The target is an Hpt domain-containing protein from Eubacteriales.

Target sequence: MSLYKFYRAIDGDFEAACRRFYNENMLQKFLIRFLDEPCCAELNDALGRHDRDAAIKAVHTLTGQARSFGFIRLEKKSAALLQALRGNRDEEITELRYEVTAEYIGIVQAIRSLASELGIFM

Starting minibinder: MITEEEAKELIDSLSNEELDEVIDKLDEIEETEEGQEYKERYDEAYDEFEKDPDYEEALSSALLLFIGFAVALFIRRRRSQ

Predicted starting complex, target first:
């Protein structure tokens, strides 16, 4: 089962995601749509510009998406980054930015592998 | 506003290819006046779910209604063409 393997690969909560997105078929469609979400790029752009308010907004959105999809590790890391931004803790922001980005890239690559297994050519 | 039962019937009436089209057009559907009402309801449910995981059913219901509306609009627009 491709979705089950995907969630195991990212250590995510498959059952919760299925409940939130109606069924497996709809969850799969929304996972593919997640590839087009701009919030991680917006976060990194805001951080590069030193725009703390924009970074808070982007990482808050990313945290919510991660929670909805059951991306447990991404949710934890992005929520921590949000708190570090609110507290203006620069060393934590730098470290967590890399952790969030790495987790996000891993999820994106896993979604692309899922899409390939399902015959969805991207 | 449609009911959950109506939303389920609408979603289940489409092929996977048709559902893919609906999902691809969600941003456009959000721009409509009716679509914004469903999006606001989803955003409210989402905010409550962030605060309290017990609001999962409210979030799931709001998403179901939004997708159901998107399907209804998709069908309506195809009839107009």

All structures and shifts in binding described here were predicted by computation, and none was measured.

## Round 1: L63->F

The binder change L63->F was flagged as a large gain in predicted affinity. On helix 4, leucine had rested against the target's F21, while phenylalanine reached both F21 and F30. The larger ring probably fills this aromatic patch better. This design became the baseline, the one to beat.

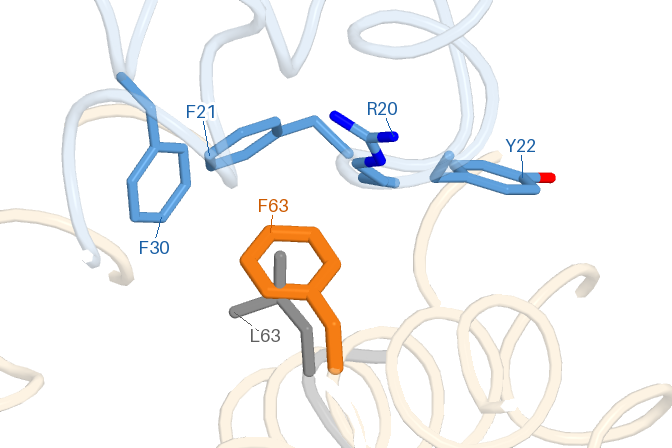
L63->F beside target R20, F21, Y22 and F30, with the old side chain gray, the new one orange and target residues blue. Here and below, any dashes link polar atoms that lie close in one sampled model; only those that persist from model to model count as bonds in the text.

## Round 2: F49->D and S60->Q

With F49->D and S60->Q, predicted binding was about as strong as the baseline's. Aspartate on helix 3 traded packing against the target's R20 and R67 for a salt bridge to R67. Glutamine on helix 4 lost serine's hydrogen bond to the target's R19 backbone. Gains and losses may have cancelled, and neither change was kept.

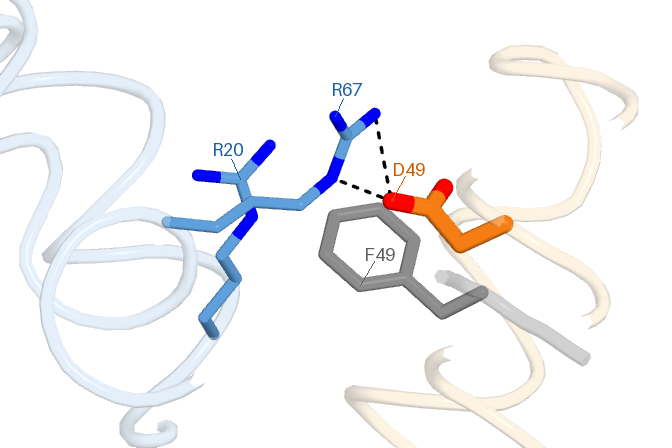
F49->D beside target R20 and R67.

## Round 3: I11->V

Given I11->V, binding was expected to stay about the same. Both side chains touched the target's Y22 from helix 1, so isoleucine's extra carbon seemed dispensable. The baseline stood.

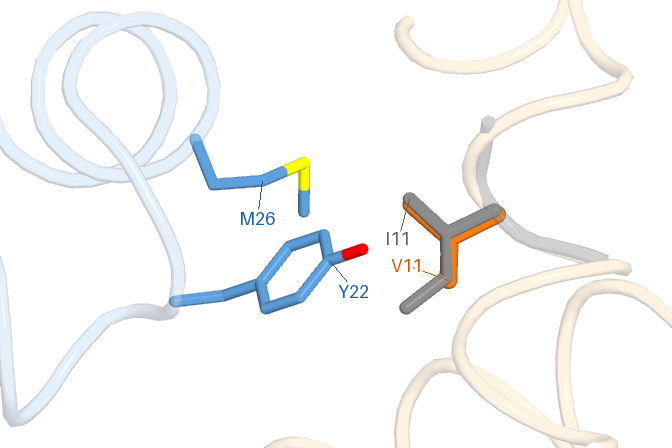
I11->V beside target Y22 and M26.

## Round 4: L19->P and F63->L

Together, L19->P and F63->L severely compromised predicted affinity and were dropped. The binder could not be placed reliably. Leucine at 63 undid the earlier gain, while proline, which tends to disrupt helices, replaced a helix 2 leucine lying against the target's M26 and K29. Both could have hurt.

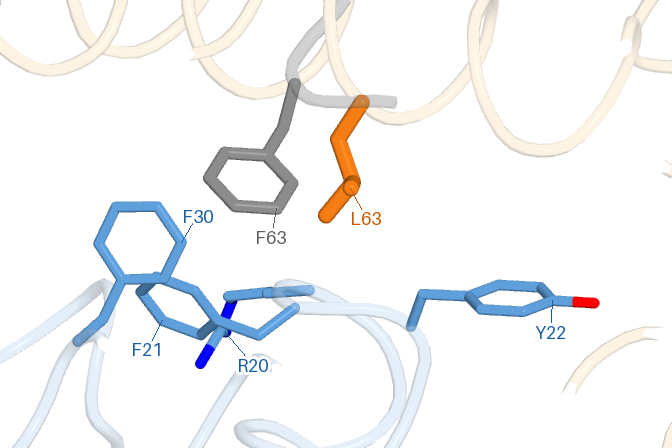
F63->L beside target R20, F21, Y22 and F30.

## Round 5: F49->W

The computed effect of F49->W on binding was roughly neutral. Tryptophan lay against the target's R20 and R67, as phenylalanine had, so the bigger ring found no new partner. It was not kept.

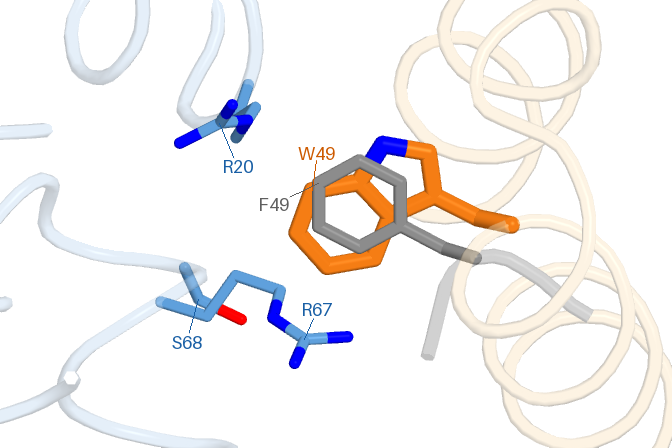
F49->W beside target R20, R67 and S68.

## Round 6: E56->A and F63->A

The pair E56->A and F63->A registered a steep fall in predicted affinity and was discarded. No dependable bound structure emerged. Alanine could replace neither the salt bridges from binder E56 to the target's R19 and R20 nor the ring against its F21 and F30, though which loss mattered more is unclear.

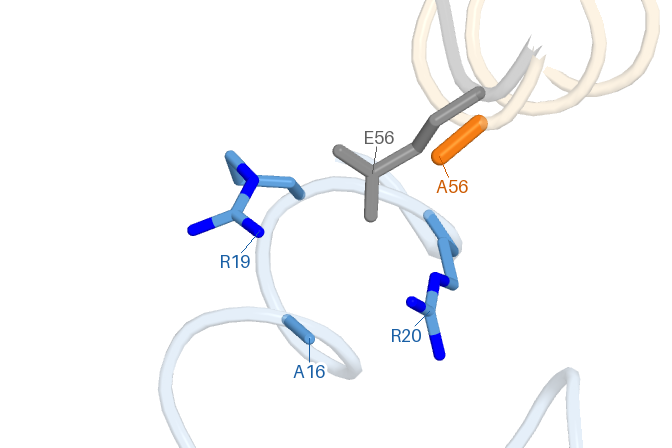
E56->A laid onto the earlier design's pose, beside target A16, R19 and R20.

## Round 7: I67->A

In the I67->A variant, modelled binding was weaker than in the baseline. Isoleucine on helix 4 had nestled against the target's M26 and F30, whereas alanine only grazed M26, probably leaving that greasy surface poorly covered. Isoleucine stayed.

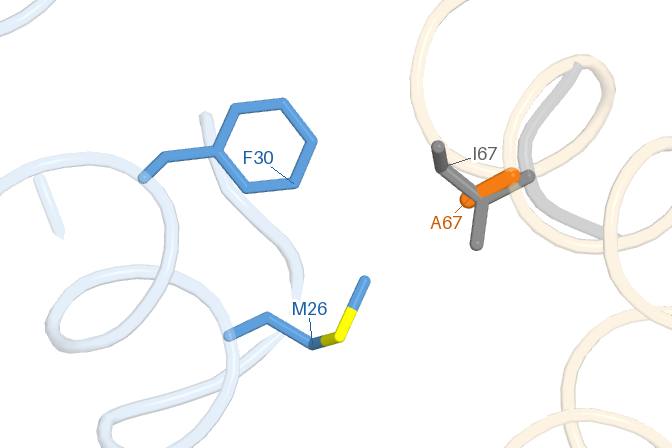
I67->A beside target M26 and F30.

## Round 8: F49->D

Given F49->D alone, binding was expected to be essentially unaltered. This time aspartate held no lasting contact with the target. New hydrogen bonds, from binder Y42 to target S68 and binder D47 to target H60, may have offset the ring's lost packing. The baseline was retained.

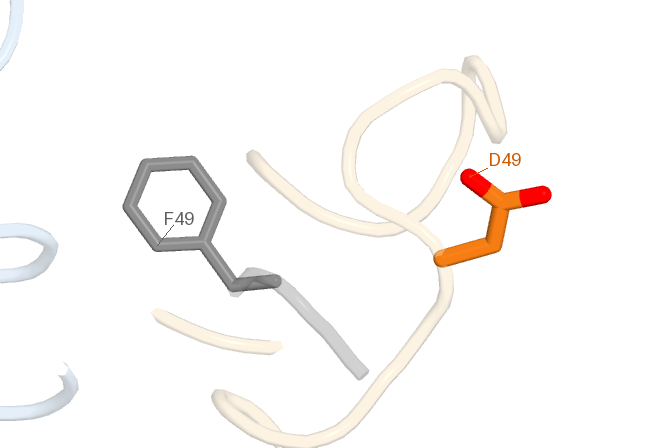
F49->D with the old binder laid onto the new pose and no target residue near enough to draw.

## Round 9: I11->V and E50->L

Combining I11->V and E50->L boosted predicted affinity, and both entered the baseline. Valine still touched the target's Y22. On helix 3, leucine gave up glutamate's hydrogen bond to the target's H60 and instead packed against H60 and T63. Since valine alone had been neutral, leucine was the likelier cause, perhaps because this surface suits a nonpolar neighbor.

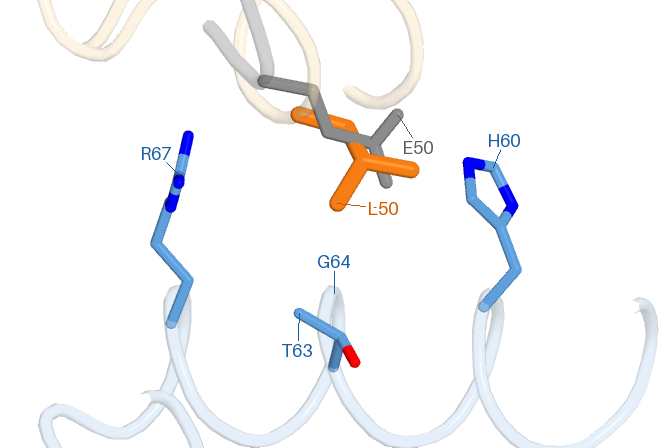
E50->L beside target H60, T63, G64 and R67.

## Round 10: Y46->K

The effect of Y46->K was favorable for predicted binding, and it was carried forward. Tyrosine on helix 3 had sat against the target's G64 and hydrogen-bonded to the backbone of G64 and Q65, while lysine merely brushed its S68. Those contacts alone don't explain the gain. Elsewhere, binder L50 and L59 gained packing against target R67 and R20 respectively, so removing the ring may have let the binder settle better.

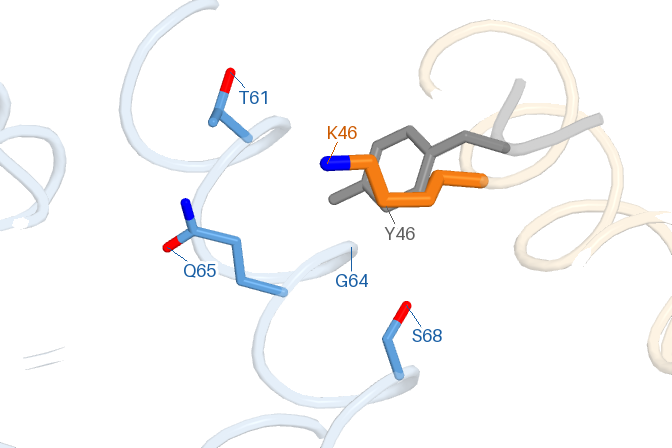
Y46->K beside target T61, G64, Q65 and S68.

## Round 11: L26->F

Predicted affinity came back flat for L26->F. From helix 2, phenylalanine met the target's F30 and R33 just as leucine had, with no apparent benefit from the added bulk. Leucine stayed.

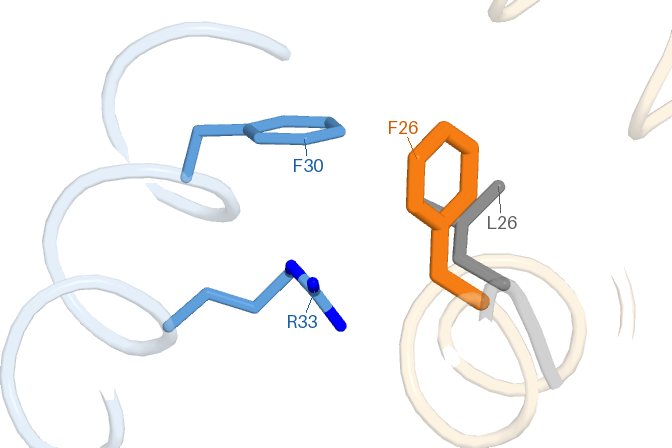
L26->F beside target F30 and R33.

## Round 12: L26->M and I67->Q

With L26->M and I67->Q, predicted binding was far weaker than the baseline's, and neither was kept. The binder's placement was too uncertain to read contacts. Polar glutamine is plausibly a poor match for the target's M26 and F30, consistent with round 7, but methionine's share cannot be separated out.

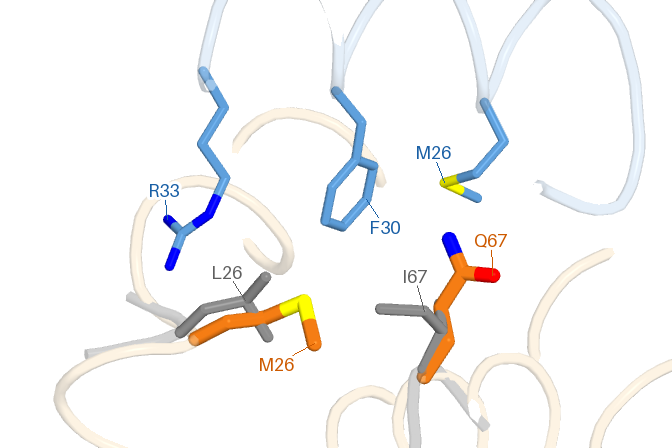
I67->Q and L26->M laid onto the earlier design's pose, beside target M26, F30 and R33.

## Round 13: L59->E and F63->M

Given L59->E and F63->M, binding was expected to diminish, so the baseline held. Glutamate on helix 4 exchanged leucine's packing against the target's R20 for a hydrogen bond to its S68. Methionine still reached the target's F21 and F30 but missed M26, which the ring had touched since round 9. Either loss of packing could be responsible.

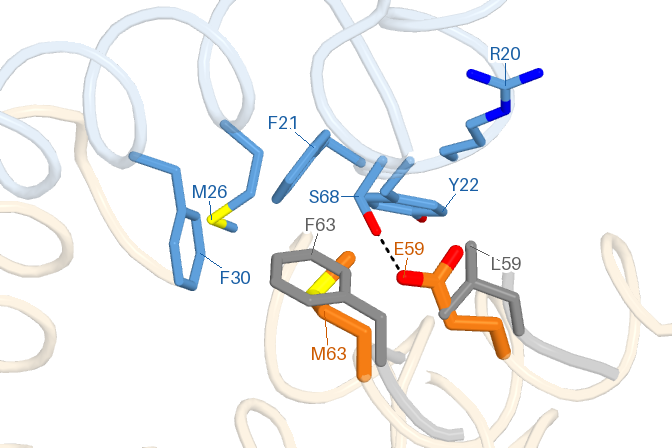
F63->M and L59->E beside target R20, F21, Y22, M26, F30 and S68.

## Round 14: E56->F and L59->M

The changes E56->F and L59->M sharply reduced predicted affinity and were rejected. The binder shifted, putting phenylalanine against the target's R20, F21, S68 and F69, and moving position 59 from the target's R20 to its F30. The salt bridges to target R19 and R20 vanished, and the new packing apparently could not compensate.

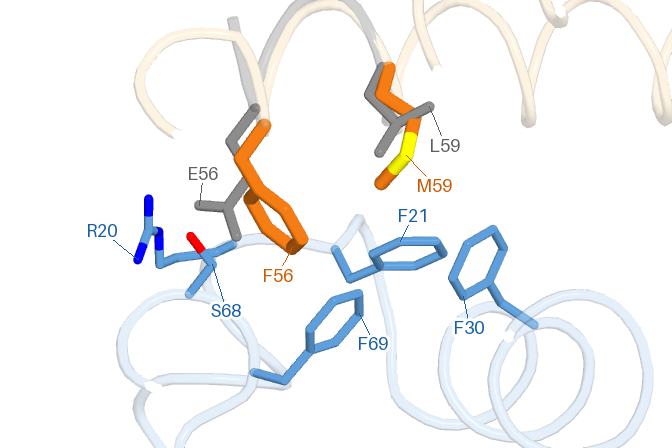
E56->F and L59->M with the old binder laid onto the new pose, beside target R20, F21, F30, S68 and F69.

## Round 15: L50->E and E56->F

The joint effect of L50->E and E56->F was strongly unfavorable for predicted binding, leaving the baseline in place. There was no trustworthy complex to inspect. One change removed the leucine covering the target's H60, T63, G64 and R67, and the other again removed the charge paired with its R19 and R20. Both plausibly contributed.

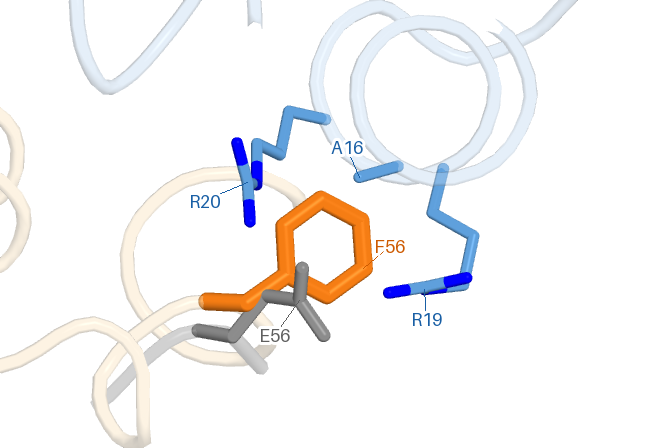
E56->F laid onto the earlier design's pose, beside target A16, R19 and R20.

## Round 16: F49->W

On the current baseline, F49->W sent predicted affinity down and was set aside. Tryptophan kept phenylalanine's contacts with the target's R20 and R67 and added S68, but binder L50 lost its backbone hydrogen bond to R67. The same change had been neutral in round 5, so tolerance for the larger ring may depend on the since-altered binder positions 46 and 50.

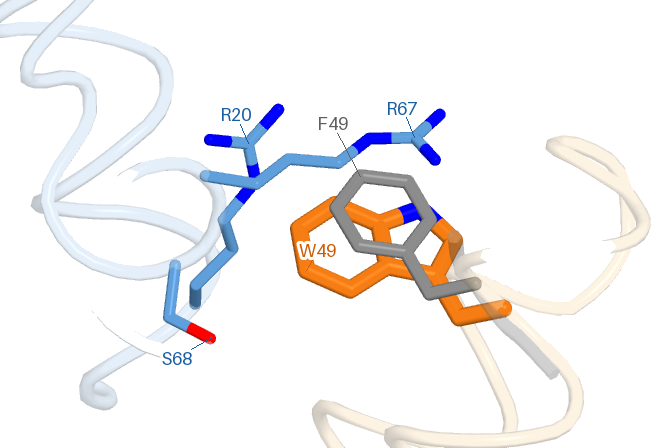
F49->W beside target R20, R67 and S68.

## Round 17: K46->F

In the K46->F variant, modelled binding was weaker than in the baseline, and lysine stayed. Where lysine had skimmed the target's S68, phenylalanine pressed on its G64, and binder L59 lost touch with target R20. This echoed the original tyrosine, suggesting that a ring here hinders packing elsewhere.

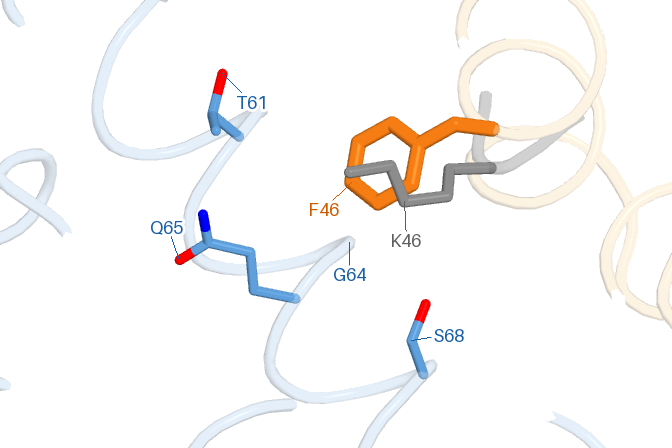
K46->F beside target T61, G64, Q65 and S68.

## What this target wants

The best design came from round 10 and carried I11->V, Y46->K, E50->L and L63->F. It was predicted to bind far better than the start, with a confidently modelled interface.

Final sequence: MITEEEAKELVDSLSNEELDEVIDKLDEIEETEEGQEYKERYDEAKDEFLKDPDYEEALSSAFLLFIGFAVALFIRRRRSQ

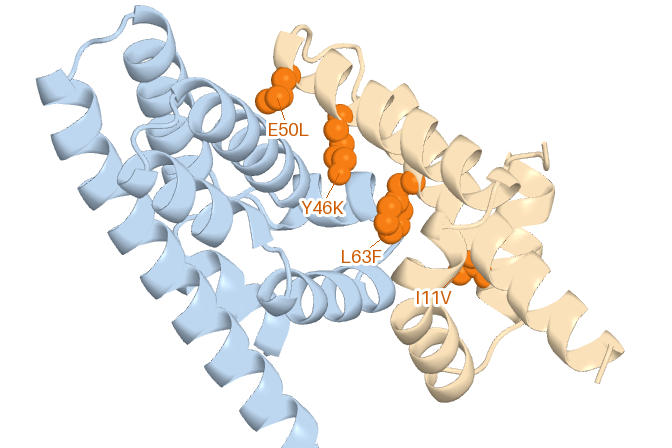
The whole final complex, with the target pale blue, the binder pale orange and side chains that differ from the start as orange spheres.

The predictions favor hydrophobic cover for the target's F21, M26 and F30, supplied by phenylalanine at binder position 63 and isoleucine at 67. They also favor leucine at 50, facing the target's H60 and T63, and lysine over an aromatic ring at 46. Glutamate at 56, paired with the target's R19 and R20, and leucine at 59 look worth keeping, although neither was changed alone. Binder D20, D27 and E30 formed salt bridges with the target's K29 or R33, but their importance went untested.

Binder positions 11 and 26 tolerated the hydrophobic swaps tried, and 49 was permissive early on, though tryptophan there hurt in the final setting. The predictions argue against shrinking 63 or 67 and, less certainly, against a polar residue at 67, an uncharged one at 56 or a proline in helix 2.